# A nanobody against an ArsR-family regulator, swap by swap

The target, a probable bacterial transcriptional regulator of the ArsR family: MGITKSDAFTQEQNELANLMKAMAHPARVAIVQYLLKVDTCICNDIVNELPLAQATISQHLKELKSAGIIQGTVEGKSICYCLNKDTFSKIGRYFMGVSIKLENKCC

The starting nanobody: QVQLQESGGGLVQAGGSLRLSCAASGSDRSIDNMGWYRQAPGKQREFVAISIVTKEMYAGSVKGRFTISRDNAKNTVYLQMNSLEPEDTAVYYCNVLIPVREYWGQGTQVTVSA

Modelled complex:
């Protein structure tokens, strides 16, 4: 099943919108910042590193993983999470283009 | 549906030059984000060069030897490859990004003999 109301917009528009929606929560921003700070995939209990309840963190991780912003790998009995380099590269390329086109524009 | 067609590959001696072309069709608008990637036998596809509107970025291994350029009227991106080395041997792929959806060409073979 696809996203029902997305027929009014292009697949390309919907893909970007889904990535932005997944980032649209302060807790998910904090998780991304933490994963950047620790410089690798984290197999440790991230609950101890953030001021959030475990159930809340688990739901945010699920949202980020479902959108492809983070990825998980299985190591023994644990799942380790890291930022998806390809996803962030694509987001960065798009917004760099936006910034360049905005040079010399009115307002 | 954006479609990409690469051309310009071939066999060249080390120190030689080739110019690759990639024409994009199926878009009514100018495409802002175009680039080149390559894949050598037994290796992963790797970044070569990208053009984002007026900004150009290159992999360190090709900087100074390769130049990306574009013709926006034709939605075409070019890769001028100079001072070619045997290590540049690969299938070269055109890539377009709109906004975050990737489109890929089928590739063109570049072979650099010693």
């Amino acid at each position: 099943m696809g996203i029902t109301k997305s027929d009014a917009f292009t697949q390309e528009q919907n893909e970007l919108a889904n990535l932005m929606k997944a980032m649209a929560h302060p807790a998910r921003v904090a998780i991304v910042q933490y994963l950047l700070k620790v410089d690798t995939c984290i197999c440790n209990d991230i609950v101890n590193e953030l001021p959030l309840a475990q159930a809340t963190i688990s739901q945010h991780l699920k949202e980020l993983k479902s959108a492809g912003i983070i990825q998980g790998t299985v190591e023994g009995k644990s799942i380790c999470y890291c930022l998806n380099k390809d996803t962030f590269s694509k987001i960065g390329r798009y917004f760099m283009g936006v910034s360049i086109k905005l040079e010399n524009k009115c307002c | 549906q954006v479609q990409l067609q690469e051309s310009g590959g071939g066999l060249v001696q080390a120190g030689g030059s080739l110019r690759l072309s990639c024409a994009a069709s199926g878009s009514d608008r100018s495409i802002d984000n175009m680039g080149w990637y390559r894949q050598a036998p037994g290796k992963q596809r790797e970044f070569v060069a990208i053009s984002i509107v007026t900004k150009e970025m290159y992999a360190g291994s090709v900087k100074g030897r390769f130049t990306i350029s574009r013709d926006n009227a034709k939605n075409t991106v070019y890769l001028q490859m100079n001072s070619l080395e045997p290590e540049d041997t690969a299938v070269y792929y055109c890539n377009v990004l709109i906004p975050v959806r990737e489109y890929w060409g089928q590739g063109t073979q570049v072979t650099v003999s010693a």

The site is mostly helical and draws on two stretches of the target. One runs from Thr10, in a loop, to Leu19 and includes the acidic Glu12 and Glu15. The other runs from Lys90 to Glu103 and mixes basic side chains with hydrophobic ones.

All structures and binding outcomes here come from computer prediction, not from measurement. Residues are numbered sequentially along each chain, with no antibody numbering scheme. Each round is compared with the baseline, the best design so far.

## Charged and polar contacts in CDR1 and CDR3

What does D32Q do in CDR1? Predicted affinity decreases sharply. The binder's Asp32 rests against the target's Lys101 and forms a salt bridge with it. Glutamine is longer and neutral, so losing that charge pair is a plausible cause, although the variant has no reliable pose to confirm it. Asp32 stays.

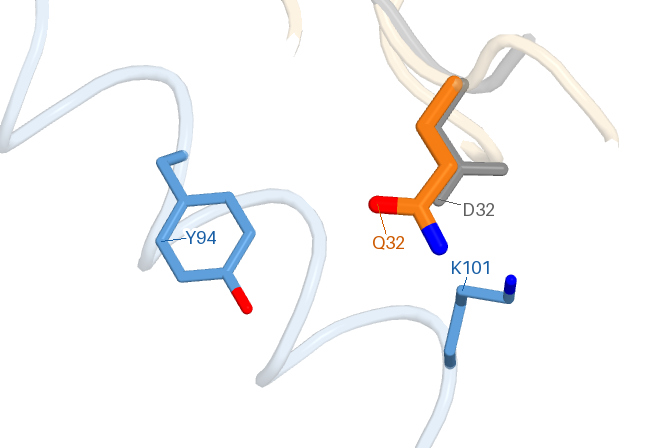
D32Q near target Tyr94 and Lys101, with the variant overlaid on the earlier pose, the old side chain in gray, the new one in orange and target residues in blue. Dashes in these pictures mark polar contacts in a single prediction; a bond that most other predictions lack is treated as absent in the text.

How does R101Y fare in CDR3? It underperforms in silico and is dropped. The binder's Arg101 hydrogen-bonds to target Gln11, lies against Glu12 and Glu15, and makes a salt bridge with Glu15. Tyrosine touches all of these and adds a backbone hydrogen bond to Glu15, but loses the Gln11 bond and the salt bridge. Covering this acidic patch seems a poor substitute for complementing its charge.

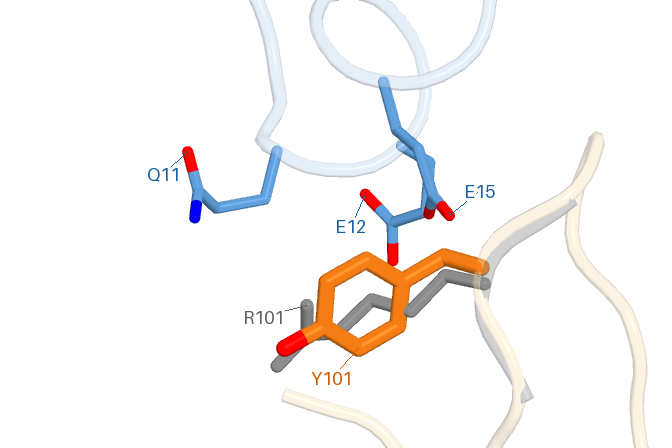
R101Y beside target Gln11, Glu12 and Glu15.

What about N33E, V53N and R101N together? The trio is predicted to destabilize the complex severely and is discarded. In the baseline, the binder's Asn33 hydrogen-bonds to target Arg93, while Val53 in CDR2 sits against target Gly97, Ile100 and Lys101. The swaps alter the first contact, make the second polar and remove the charge facing target Glu15. With no trustworthy pose, the blame cannot be divided.

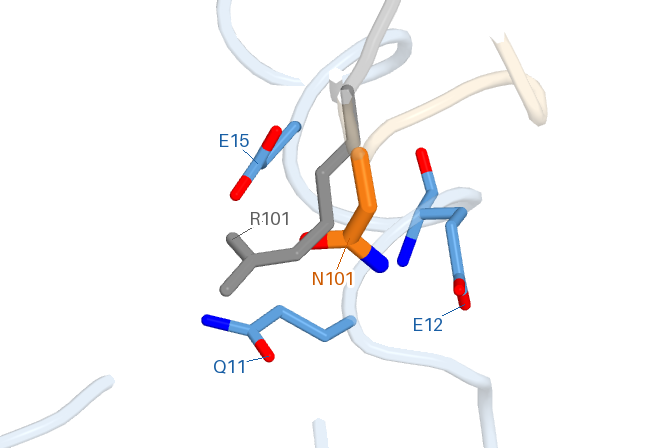
R101N, overlaid on the earlier pose, with target Gln11, Glu12 and Glu15.

Does Y103W change anything at the end of CDR3? Predicted affinity is lower, so tyrosine remains. The binder's Tyr103 hydrogen-bonds to target Glu12, whereas tryptophan only grazes it. The larger ring presumably cannot place its donor where the tyrosine hydroxyl sits.

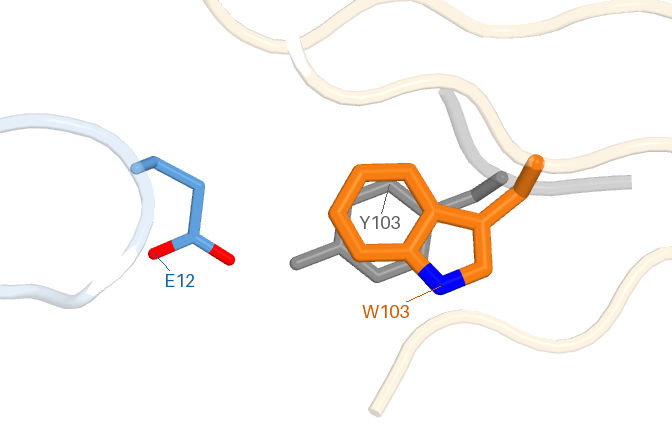
Y103W next to target Glu12.

## The CDR3 loop and its neighbors

How do T54N, L97F and R101D work as a set? They underperform badly in silico and are not kept. The binder's Thr54 only brushes target Ile100, while Leu97 lies against target Lys90 and Arg93. Aspartate at binder position 101 would bring a negative charge toward target Glu15. Repulsion is a reasonable suspect, but the swaps come together and their pose is uncertain.

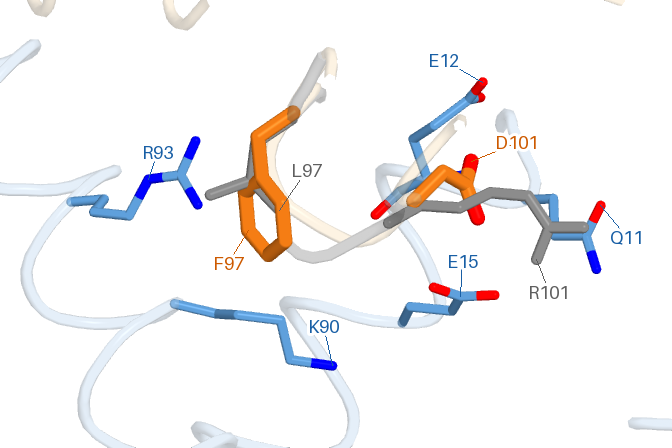
R101D and L97F, overlaid on the earlier pose, with target Gln11, Glu12, Glu15, Lys90 and Arg93.

What happens with I98H? Predicted affinity decreases steeply, and isoleucine stays. The binder's Ile98 leans on target Glu12, and the histidine variant cannot be placed with confidence. So modest a contact does not explain so large a loss. The branched side chain may also help shape CDR3.

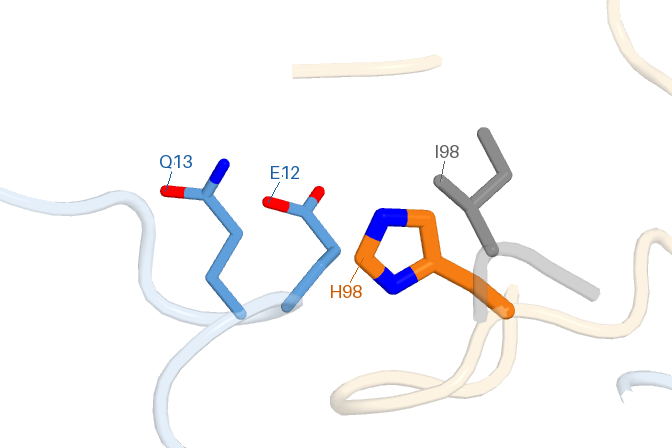
I98H, overlaid on the earlier pose, near target Glu12 and Gln13.

And P99L, one position along? This swap is predicted to stabilize the complex and becomes the baseline. The binder's Pro99 touches target Glu12, Leu16 and Tyr94. Leucine keeps those contacts and also reaches Gln13, probably filling this partly hydrophobic spot more fully. Nearby, the binder's Glu102 gains a salt bridge with target Arg93 and its Arg101 loses the hydrogen bond to target Gln11, so a shift in the loop may contribute.

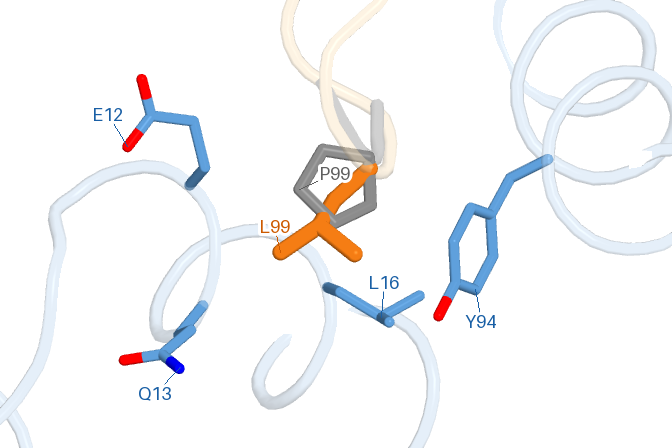
P99L among target Glu12, Gln13, Leu16 and Tyr94.

Where do V53K, V100L and R101I lead? To much lower predicted affinity, so the baseline stands. The binder's Val100 nestles among target Glu15, Leu16, Leu19, Lys90 and Ile91, where leucine might be crowded. Lysine at binder position 53 would sit near target Lys101, and isoleucine cannot replace arginine's salt bridge to target Glu15. Any of these could matter, and there is no dependable pose to choose between them.

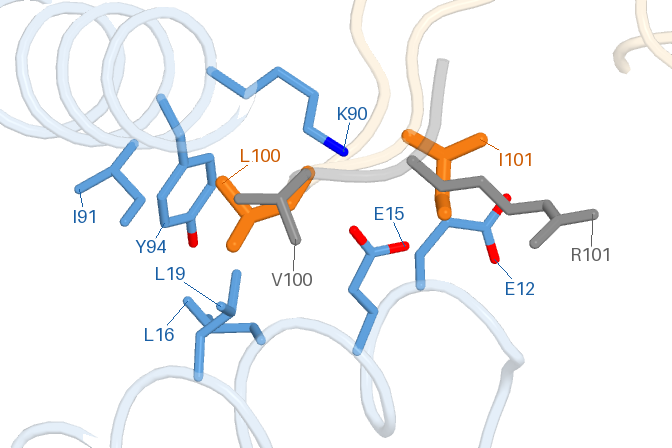
V100L and R101I with target Glu12, Glu15, Leu16, Leu19, Lys90, Ile91 and Tyr94.

## The rim around Thr10 and Ile100

What comes of D28K and R29H in CDR1, plus K55R in CDR2? The combination outperforms in silico, and all three swaps join the baseline. The binder's Asp28 and Arg29 had no steady contact with the target. Now Lys28 touches target Thr10, while His29 hydrogen-bonds to Thr10 and lies against Thr10, Glu12 and Gln13. The binder's Arg55 keeps the old lysine's contact with target Ile100 but not with Met96. The new CDR1 foothold is a likely explanation, though this round cannot credit any one swap.

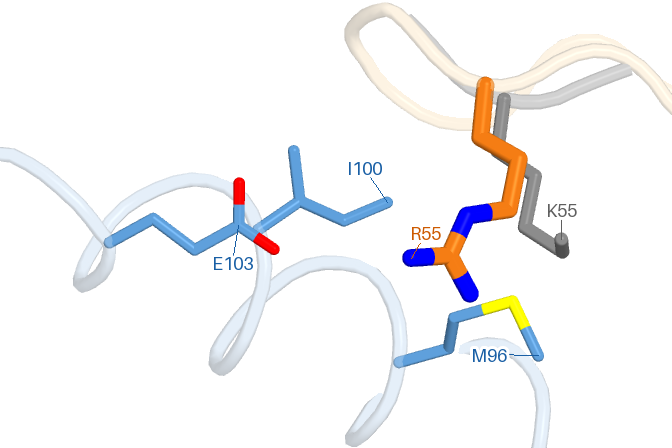
K55R near target Met96, Ile100 and Glu103.

## The charged patches at Glu15 and Arg93

What does the charge reversal R101E do? It is predicted to destabilize the complex strongly and is set aside. The binder's Arg101 has regained its hydrogen bond to target Gln11 in this baseline, and glutamate keeps it. But the salt bridge with target Glu15 gives way to like charges at close range, and the binder's Lys28 loses touch with target Thr10. Alongside the milder loss with neutral tyrosine, this suggests that charge matters most here.

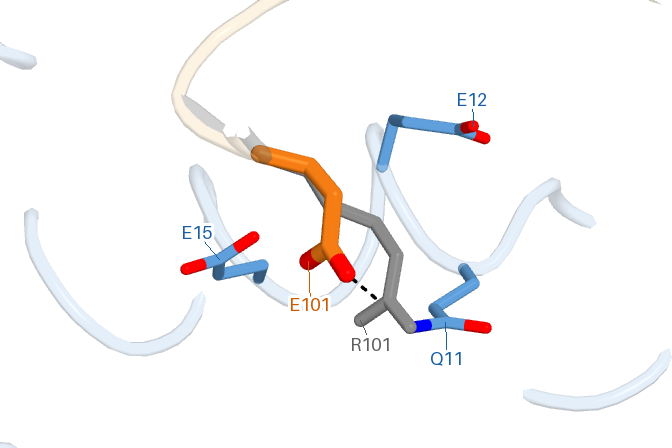
R101E facing target Gln11, Glu12 and Glu15.

How does I50D fare in CDR2? Predicted affinity is essentially unchanged, and the baseline keeps isoleucine. The binder's Ile50 rests on target Arg93. Aspartate might look like a natural partner for arginine, yet it hardly reaches it and forms no salt bridge. The binder's Asn33 also loses its hydrogen bonds to that arginine, and the contacts do not explain why these losses cost so little.

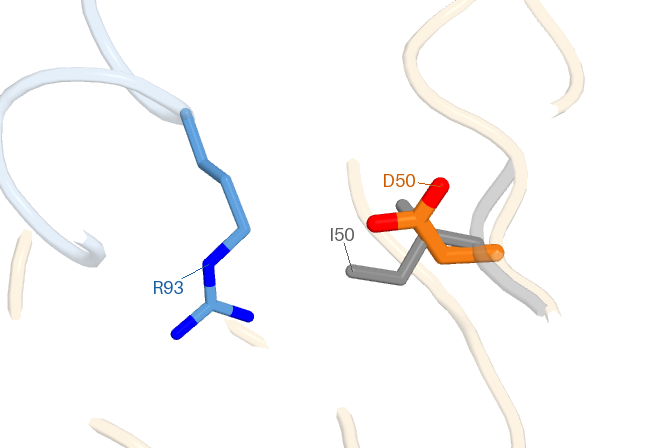
I50D beside target Arg93.

What if L97F, R101Y and E102D arrive together in CDR3? Predicted affinity is far lower, and none is adopted. The binder's Phe97 keeps leucine's contacts with target Lys90 and Arg93 and adds Tyr94. The shorter Asp102 retains the salt bridge to target Arg93 but no longer touches Lys90. Tyr101 again lacks the salt bridge to target Glu15, and the binder's Asn33 comes away from target Arg93. R101Y was unfavorable alone on the starting design, so it probably accounts for part of the drop.

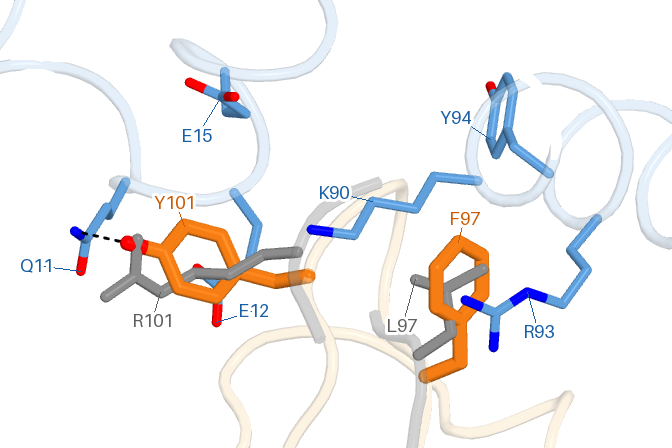
R101Y and L97F with target Gln11, Glu12, Glu15, Lys90, Arg93 and Tyr94.

How about D32W and N33Y with R101N? This variant underperforms in silico, leaving the baseline in place. The binder's Trp32 spreads over target Tyr94, Gly97, Val98 and Lys101 but gives up the salt bridge. Tyr33 touches target Arg93 without hydrogen bonding, and the binder's Ile50, Ile52 and Asn95 lose their contacts with that arginine. The binder's Asn101 reaches only target Glu12. Extra aromatic surface apparently does not repay the combined losses.

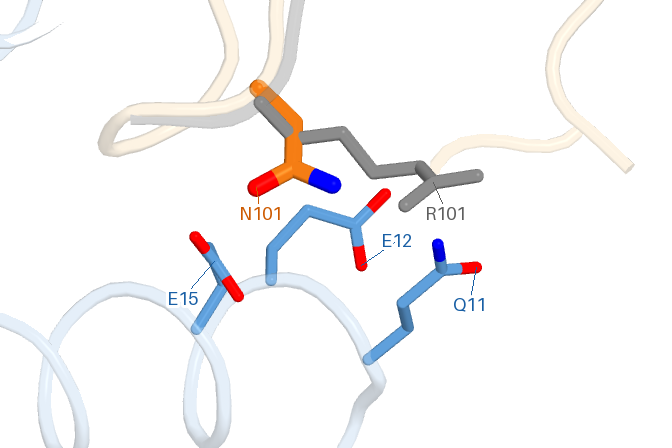
R101N near target Gln11, Glu12 and Glu15.

## CDR1 and CDR2 along the edges of the site

What is the effect of H29F? Predicted affinity decreases, so histidine stays. The binder's Phe29 still touches target Thr10 and Gln13, but it cannot hydrogen-bond to Thr10 and loses contact with Glu12. Farther off, the binder's Ile50 leaves target Arg93. This polar edge seems to favor a ring that can hydrogen-bond.

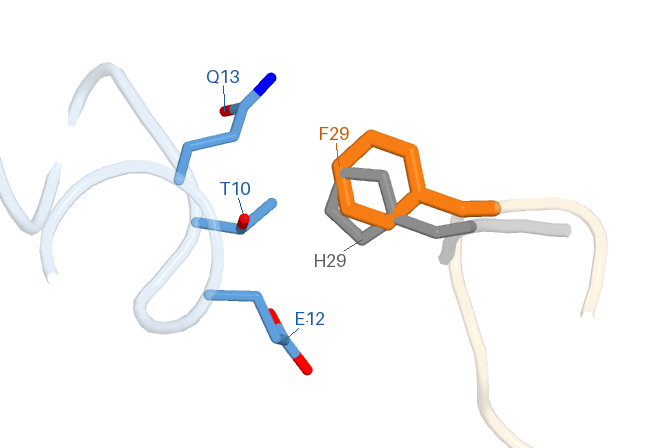
H29F beside target Thr10, Glu12 and Gln13.

What do I50R, L97S and R101G do in combination? They are predicted to destabilize the complex greatly and are left behind. Arginine at binder position 50 would face the positive target Arg93, serine offers less surface to target Lys90 and Arg93, and glycine has no side chain for target Glu15. No convincing pose emerges, so these remain possible causes only.

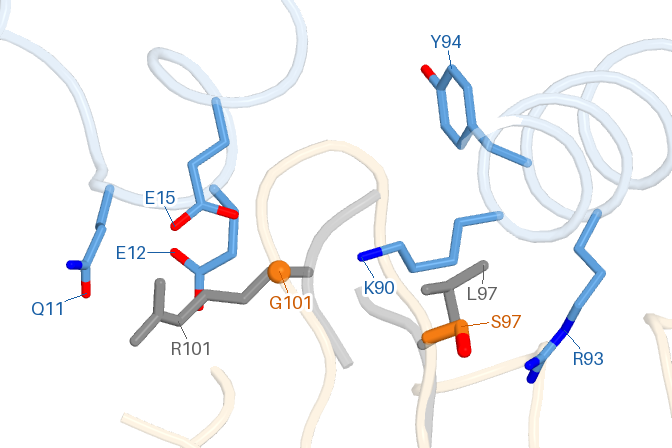
R101G and L97S, overlaid on the earlier pose, with target Gln11, Glu12, Glu15, Lys90, Arg93 and Tyr94.

Does T54Y make a difference in CDR2? It performs about as well as the baseline in silico and is not carried forward. Where the binder's Thr54 just skims target Ile100, tyrosine settles against it and hydrogen-bonds to target Glu103. The added contacts bring no clear gain, perhaps because a bond at the edge competes with water.

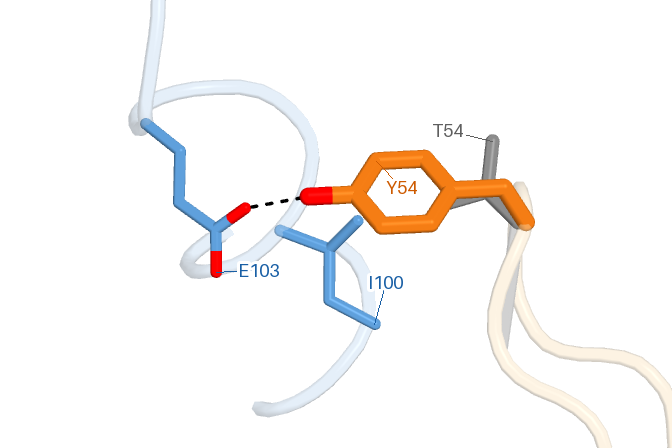
T54Y near target Ile100 and Glu103.

What follows from K28D, H29F and S30P in CDR1? Predicted affinity is lower, and the baseline holds. The binder's Asp28 scarcely meets target Thr10, Phe29 again lacks histidine's hydrogen bond, and Pro30 loses serine's faint contact with target Lys101. The binder's Asp32 also stops packing against that lysine, while its Leu97 gains target Tyr94. H29F was unfavorable alone, so the roles of the other two swaps are unclear.

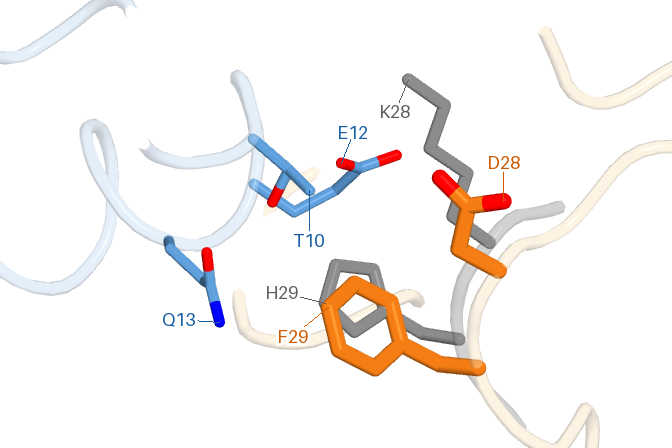
H29F and K28D with target Thr10, Glu12 and Gln13.

## What this target wants

The best design carries P99L, D28K, R29H and K55R. It far outperforms the starting nanobody in silico, although its predicted interface is only moderately confident.

Its sequence: QVQLQESGGGLVQAGGSLRLSCAASGSKHSIDNMGWYRQAPGKQREFVAISIVTREMYAGSVKGRFTISRDNAKNTVYLQMNSLEPEDTAVYYCNVLILVREYWGQGTQVTVSA

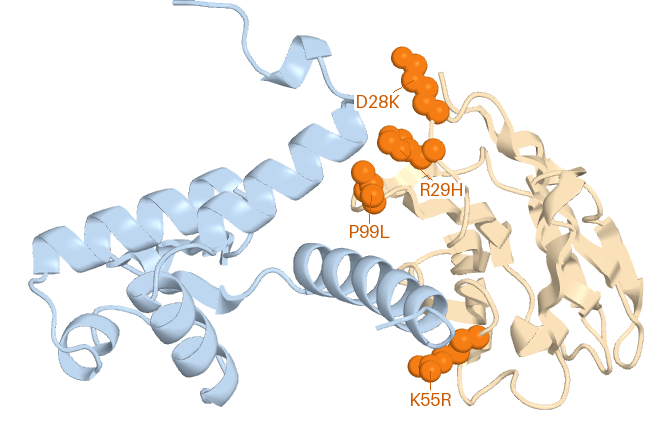
The whole final complex, with the target in pale blue, the binder in pale orange and side chains that differ from the start as orange spheres.

The predictions favor a hydrophobic CDR3 tip flanked by matched charges. On the binder, that means Ile98 against target Glu12, Leu99 against target Leu16 and Tyr94, and Val100 against target Leu16, Leu19 and Ile91, though valine was never swapped alone. Around them, the binder's Arg101 pairs with target Glu15, and its Asp32 with target Lys101. Hydrogen bonds from the binder's Tyr103 to target Glu12 and from its His29 to target Thr10 also appear worth keeping.

Target Arg93 is ringed by the binder's Asn33, Tyr37, Ile50, Ile52, Asn95, Leu97 and Glu102, but not all of those contacts look essential. Binder position 50 tolerates aspartate and position 54 tolerates tyrosine, each without predicted benefit.

The predictions argue against an acidic side chain facing target Glu15, neutralizing either binder position 32 or 101, histidine at position 98, and trading a well-placed hydrogen bond for aromatic bulk.